The target is PCu(A)C, a bacterial copper chaperone, and the sequence used here may cover just one domain of it.

Target sequence: MKTSVVLLFTILLFSGCGDEPKKNPPQKSESDKIKNWARPGVQGQMSGAYFVYKNPLSSADTLISVYSPQAMMTQIHESYTTEDGLAGMREKKEIVVHSDETLVLKQGGLHVMLMNLKKDLSENDSVEVALEFTKAGTVKLKLPVKNNK

The starting design is a helical minibinder of 83 residues: SLEEIRRIFEEGVAALKNATKESLEKTYRKYMDILGKMDQEVKKEYEEDDYEDEYLQEELGLFENSYMALGLLYEKLKREFAQ

Co-folded model of the target and the binder:
Amino acid sequence: MKTSVVLLFTILLFSGCGDEPKKNPPQKSESDKIKNWARPGVQGQMSGAYFVYKNPLSSADTLISVYSPQAMMTQIHESYTTEDGLAGMREKKEIVVHSDETLVLKQGGLHVMLMNLKKDLSENDSVEVALEFTKAGTVKLKLPVKNNK
Amino acid sequence: SLEEIRRIFEEGVAALKNATKESLEKTYRKYMDILGKMDQEVKKEYEEDDYEDEYLQEELGLFENSYMALGLLYEKLKREFAQ
Repeated sequence: MKTSVVLLFTILLFSGCGDEPKKNPPQKSESDKIKNWARPGVQGQMSGAYFVYKNPLSSADTLISVYSPQAMMTQIHESYTTEDGLAGMREKKEIVVHSDETLVLKQGGLHVMLMNLKKDLSENDSVEVALEFTKAGTVKLKLPVKNNK
Repeated sequence: SLEEIRRIFEEGVAALKNATKESLEKTYRKYMDILGKMDQEVKKEYEEDDYEDEYLQEELGLFENSYMALGLLYEKLKREFAQ
């Protein structure tokens, strides 16, 4: 049973304390909670990228495009399944993010589709994603490629 | 399982390439439905806190890639039949 909710609060408090110049121990808890990441992939094929972004403005903003130098084409897609079980994906050309709202891209929902990768994406690589907002302008993210083995 | 998802995807690609103008859309919808139901079943096997499970991430990624690839192939064939 479970104090899982309490652990979430503890994790937040404890990441606020992270200012230690330690050499040795890798930060395992940060990698366990990473929401900003990209899937590995093979040159010429597809992969996906995911992130969270909180609108820092006191007014709504609109995400109007996305691009990545690691892919020949990038789009934001939404995975969906109808009540009848028909699956699909649709491109989202614009996304409104209200003030205090967090835009969430995750597997099974909204995601960045990286198409025709210019090179393999593997461990120790990162994916750059540039988000174009009508008010905030260009917001750049650097997403680690998760190592799956 | 990843192998089952790949098998259904490959079967869908072959079926679309062999479709007629009249059967193309029905064939596309059939395989999207199968993959969508598998997708739902995979998600039901895992709780939200299992998001970091490596096998789940691979299955979800394979679904995403499969939907996109079948969709692109379907649209390409639809245009070819319209010409």

The site on the target combines strands, which carry M46, Y50, A87, M89, H111 and M113, with loops bearing W37, R39 and Q107. The binder faces it with helices 2 and 3. All structures here are computed, and every statement about binding is a prediction from a modeled interface, not a measurement. Each trial changes the template, meaning the best design so far, and is compared with it.

## Trial 1: K43H

The binder's K43, on helix 2, only grazes target G108. What does histidine do here?

Result: K43H is predicted to weaken binding, so the template stays. No reliable pose emerges to explain why.

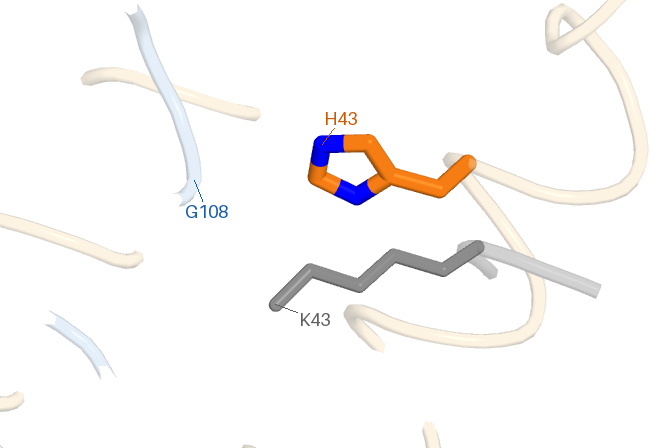
K43H beside target G108, with the old side chain gray, the new one orange and the target's residues blue. Each close-up shows one of several predicted models, with close polar atoms joined by dashes; only those that persist from model to model count as bonds in the text.

## Trial 2: Y67M

On helix 3, Y67 rests against target A87 and M89. How does methionine compare?

Result: Computed binding goes up, and Y67M enters the template. The pose shifts, bringing M67 and binder M32 against target G88, while binder D33 and K43 gain hydrogen bonds to the target backbone at A87 and G108, respectively. A flexible chain may let the helices settle where a ring does not.

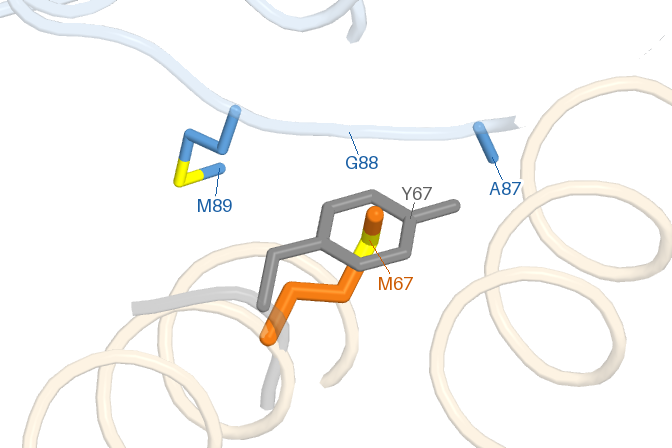
Y67M with target A87, G88 and M89.

## Trial 3: E64T

E64, on helix 3, forms a salt bridge with target R39, hydrogen-bonds to target Y50 and lies against Y50 and H111. Can threonine take its place?

Result: E64T is expected to reduce affinity sharply and is dropped. The pose is uncertain, but a short, neutral side chain cannot supply that salt bridge.

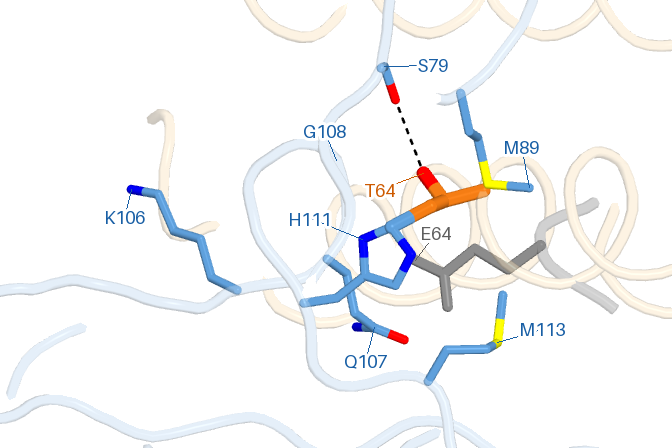
E64T near target M89, H111 and M113.

## Trial 4: G61H

G61, on helix 3, makes only faint contact with target R39 and Q107. What happens when it becomes histidine?

Result: Computed binding falls steeply, with no dependable pose, and glycine stays. There may be too little room for a ring.

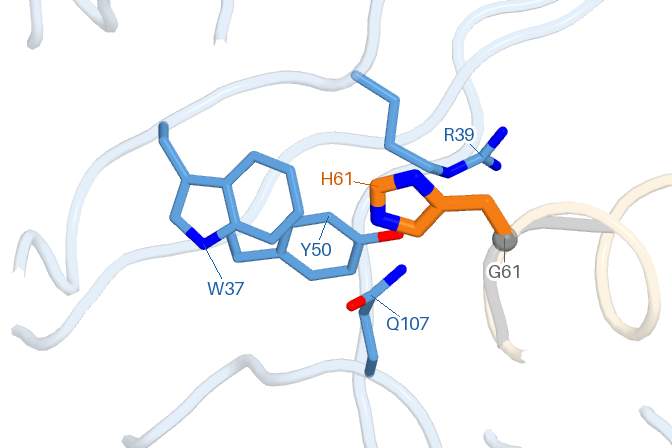
G61H laid onto the template's pose, with target W37, R39, Y50 and Q107.

## Trial 5: E52R

E52, in a binder loop, leans on target K33. Does reversing its charge with arginine matter?

Result: Predicted affinity is about the same, and the template keeps glutamate. R52 touches target S29 instead, suggesting that this loop position accepts either charge.

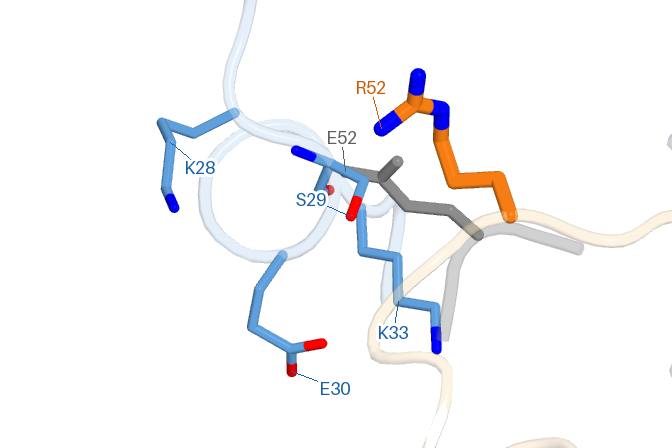
E52R with target K28, S29, E30 and K33.

## Trial 6: M67H

The template's M67 sits against target G88. How does histidine fare at this helix 3 position?

Result: M67H is predicted to weaken binding greatly, so methionine remains. No trustworthy pose is found. Since tyrosine also trails methionine, this spot probably prefers a flexible nonpolar chain to a ring with polar atoms.

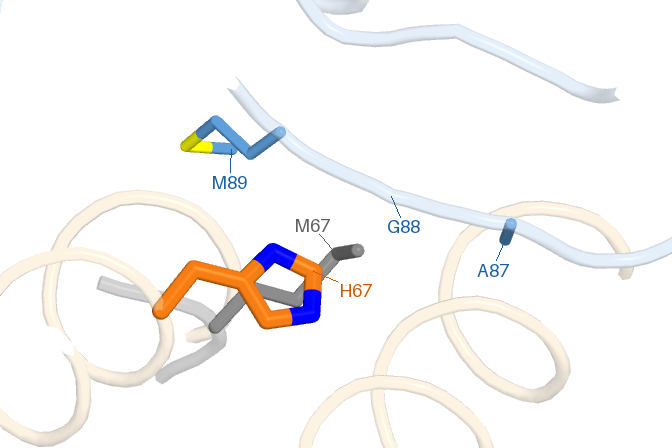
M67H with target A87, G88 and M89.

## Trial 7: E47D

E47, on helix 2, just brushes target K106. What comes of aspartate, with the same charge on a shorter chain?

Result: Expected affinity drops a long way, and the change is set aside. The variant has no convincing pose, and so light a contact does not explain so large a loss.

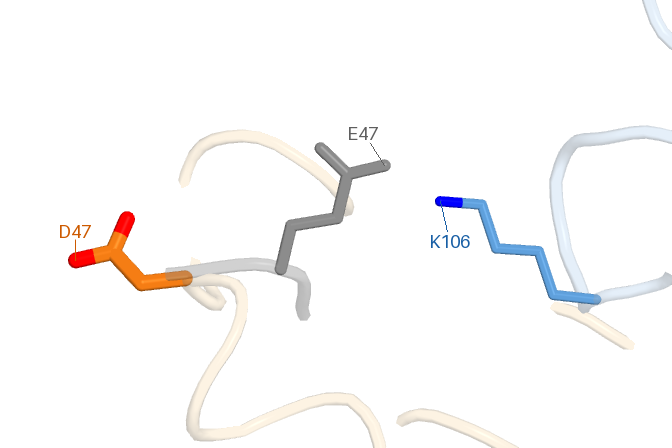
E47D laid onto the template's pose, beside target K106.

## Trial 8: E64D

Binder E64 pairs its charge with target R39 and also meets Y50 and H111. Can aspartate, another acid, do the same job?

Result: Computed binding goes far down, leaving E64 in place. No firm pose emerges, but charge alone seems insufficient: reach probably matters too.

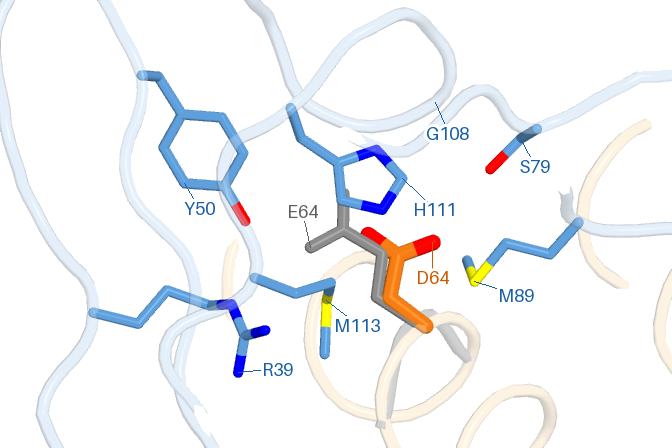
E64D laid onto the template's pose, near target R39, Y50 and H111.

## Trial 9: E64S

Alongside its salt bridge to target R39, E64 hydrogen-bonds to target Y50. Will serine's small hydroxyl serve?

Result: E64S is expected to reduce affinity heavily and is not kept. Its pose is unresolved; serine is uncharged and likely too short to span these partners.

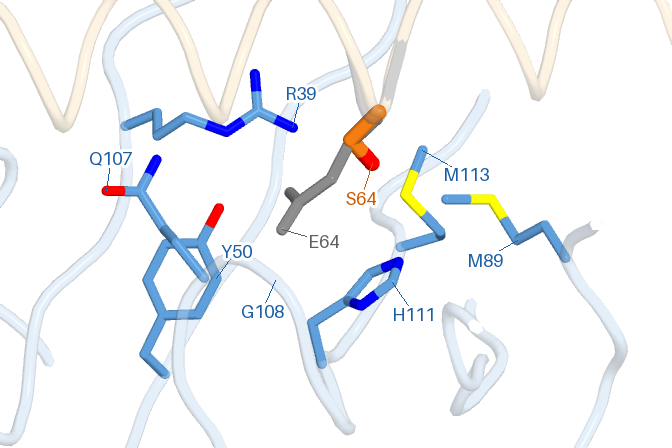
E64S laid onto the template's pose, near target R39, Y50 and H111.

## Trial 10: K37I

K37, on helix 2, skims target G85. What if it becomes a nonpolar isoleucine?

Result: Computed binding hardly moves, and lysine stays. I37 makes no lasting contact with the target, but there is apparently little to lose.

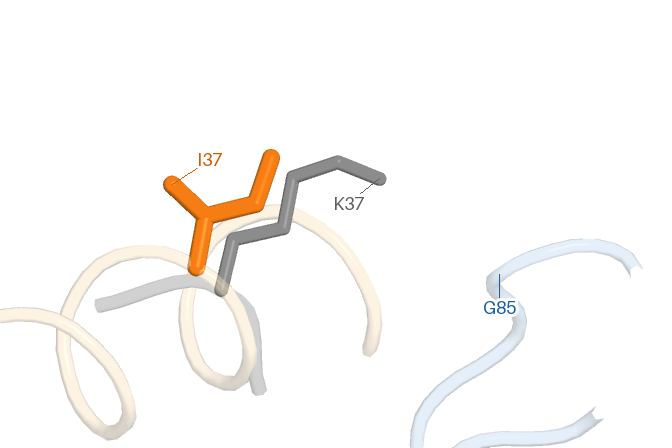
K37I beside target G85.

## Trial 11: L60P

L60, on helix 3, presses against target Q107. What effect does proline have?

Result: Much weaker binding is predicted, with no credible pose, so leucine is retained. Proline lacks the backbone NH that a helix uses for hydrogen bonding, and it may distort helix 3.

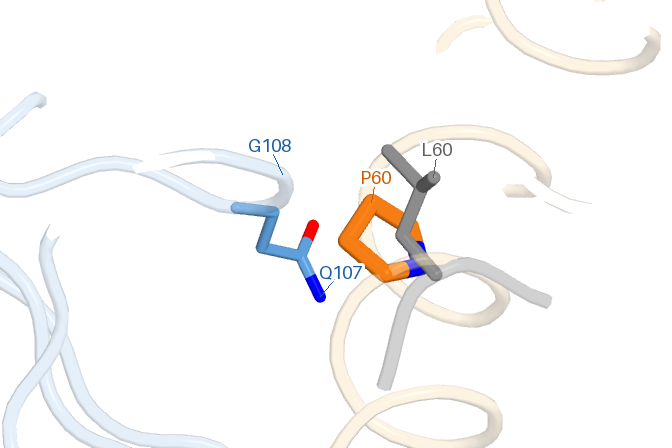
L60P laid onto the template's pose, with target Q107 and G108.

## Trial 12: E64L

Besides making polar bonds, E64 nestles against the rings of target Y50 and H111. Does hydrophobic leucine suit that setting?

Result: E64L is predicted to weaken binding severely, and the template is unchanged. The pose is again unreliable. Together, the substitutions here suggest a need for both glutamate's length and its charge.

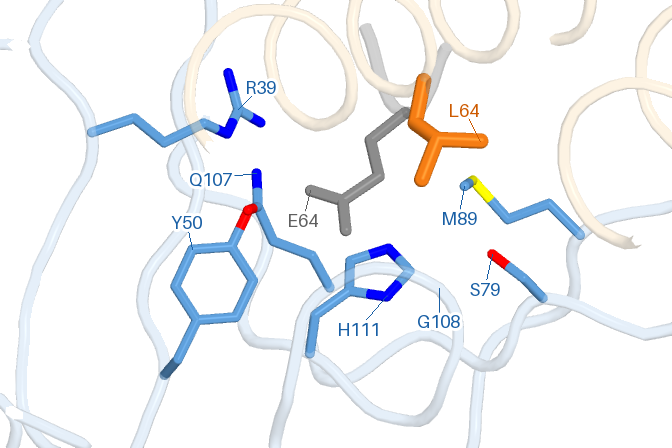
E64L laid onto the template's pose, near target R39, Y50 and H111.

## Trial 13: Q57Y

Q57, on helix 3, lies on target W37 and makes a backbone hydrogen bond to target Q107. How does aromatic tyrosine compare?

Result: Computed binding goes down, so glutamine stays. Y57 keeps those contacts and adds target N148, but the pose shifts and binder Y51 loses its hydrogen bond to target K106. Accommodating the ring may cost more than it gains.

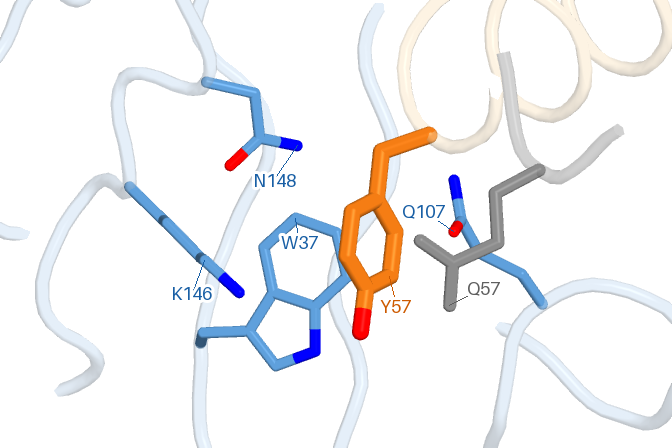
Q57Y with target W37, Q107, K146 and N148.

## Trial 14: Q57L

Leucine is nearer to glutamine in size but nonpolar. What happens when it replaces Q57 against target W37 and Q107?

Result: A large loss of affinity is expected, and Q57L is discarded without a clear pose. With tyrosine also behind, glutamine's slender shape or polar tip may be what fits.

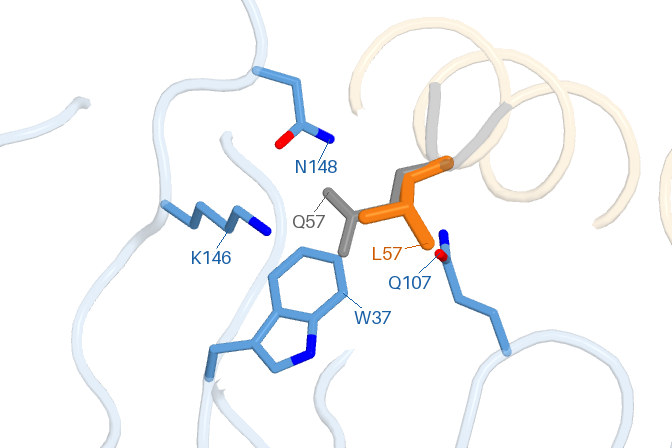
Q57L with target W37, Q107, K146 and N148.

## Trial 15: M68A

M68, on helix 3, contacts target M46, H77, M113 and M115. What follows from trimming it to alanine?

Result: M68A is expected to enhance affinity greatly and joins the template. A68 still touches M46 and M113, binder K37 gains a hydrogen bond to the backbone of target G85, and binder L72 meets target M73. Methionine probably crowds this patch, whereas alanine lets other residues engage.

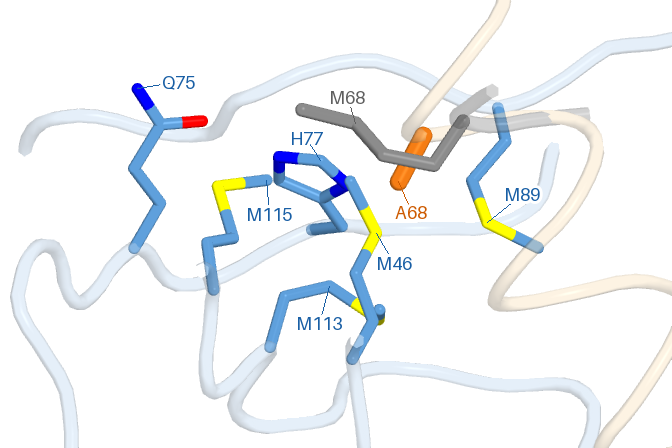
M68A with target M46, H77, M113 and M115.

## Trial 16: L60D

In the new template, L60 still rests on target Q107. Is aspartate a match for that polar neighbor?

Result: Computed binding drops sharply, no secure pose is found, and leucine stays. Like proline, aspartate gives up leucine's nonpolar bulk and is less suited to a helix; either could account for the loss.

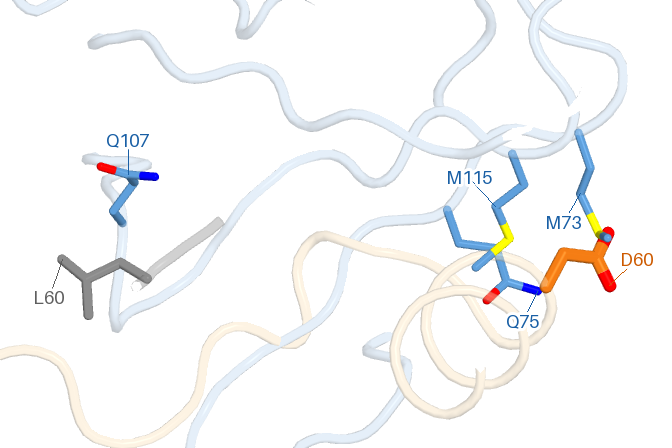
L60D laid onto the template's pose, with target M73, Q75, Q107 and M115.

## Trial 17: Y51W

Y51, in a binder loop, hydrogen-bonds to target E30 and leans on target K33. What does the larger tryptophan do?

Result: Predicted binding is essentially unchanged, so tyrosine remains. W51 finds no stable partner, binder D50 loses its bonds to target K33, and binder L72 leaves target M73. Meanwhile, binder K43 hydrogen-bonds to target S79, and binder E54 reaches target N148 and K149. The gains and losses plausibly cancel.

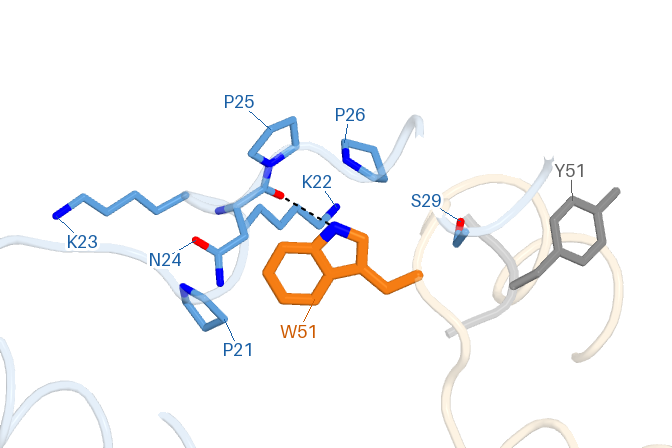
Y51W with the old binder laid onto the new pose, near target P21 to P26 and S29.

## Trial 18: K43A

K43, on helix 2, now lies against target G108 and hydrogen-bonds to its backbone. How does the design respond to alanine?

Result: K43A is predicted to strengthen binding and is kept. A43 only grazes G108, while binder E54 gains contact with target K149. Given histidine's loss on an earlier template, a small side chain may fit best, though the contacts do not settle the reason.

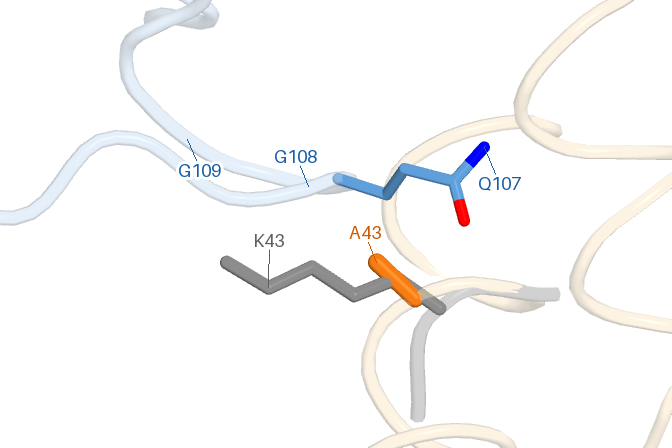
K43A with target Q107, G108 and G109.

## What the predictions favor

The best design overall carries K43A/Y67M/M68A. Its interface is modeled with confidence, and it is predicted to bind far more strongly than the start.

Final sequence: SLEEIRRIFEEGVAALKNATKESLEKTYRKYMDILGKMDQEVAKEYEEDDYEDEYLQEELGLFENSMAALGLLYEKLKREFAQ

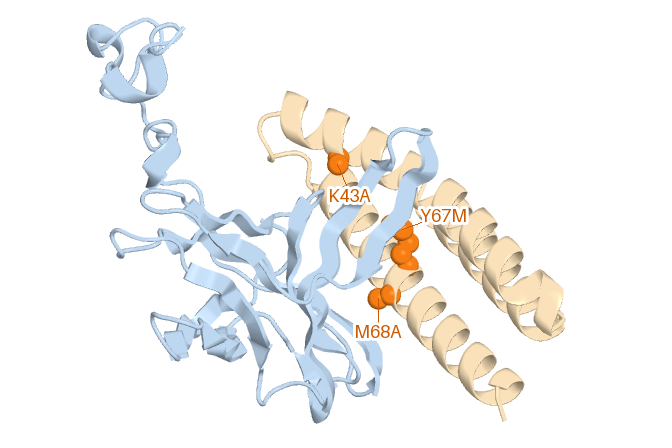
The final complex, with the target pale blue, the binder pale orange and the K43A/Y67M/M68A side chains as orange spheres.

Helix 3 carries the core of the modeled interface. The predictions favor glutamate at binder position 64 to reach target R39 and Y50, glutamine at 57 against target W37, and leucine at 60 against target Q107. At 67 they prefer flexible methionine, which ends up on target M89. Binder M32, D33, K37, Q40, N65 and L72 add supporting contacts, although of these only K37 is varied.

Elsewhere the predictions favor small side chains: alanine at 68 facing the target's methionines, alanine at 43 beside target G108, and glycine at 61. Loop positions 51 and 52 tolerate the changes tried. The models argue against shortening or neutralizing E64, shortening E47, placing tyrosine or leucine at 57, proline or aspartate at 60, rings at 43, 61 or 67, and methionine's bulk at 68.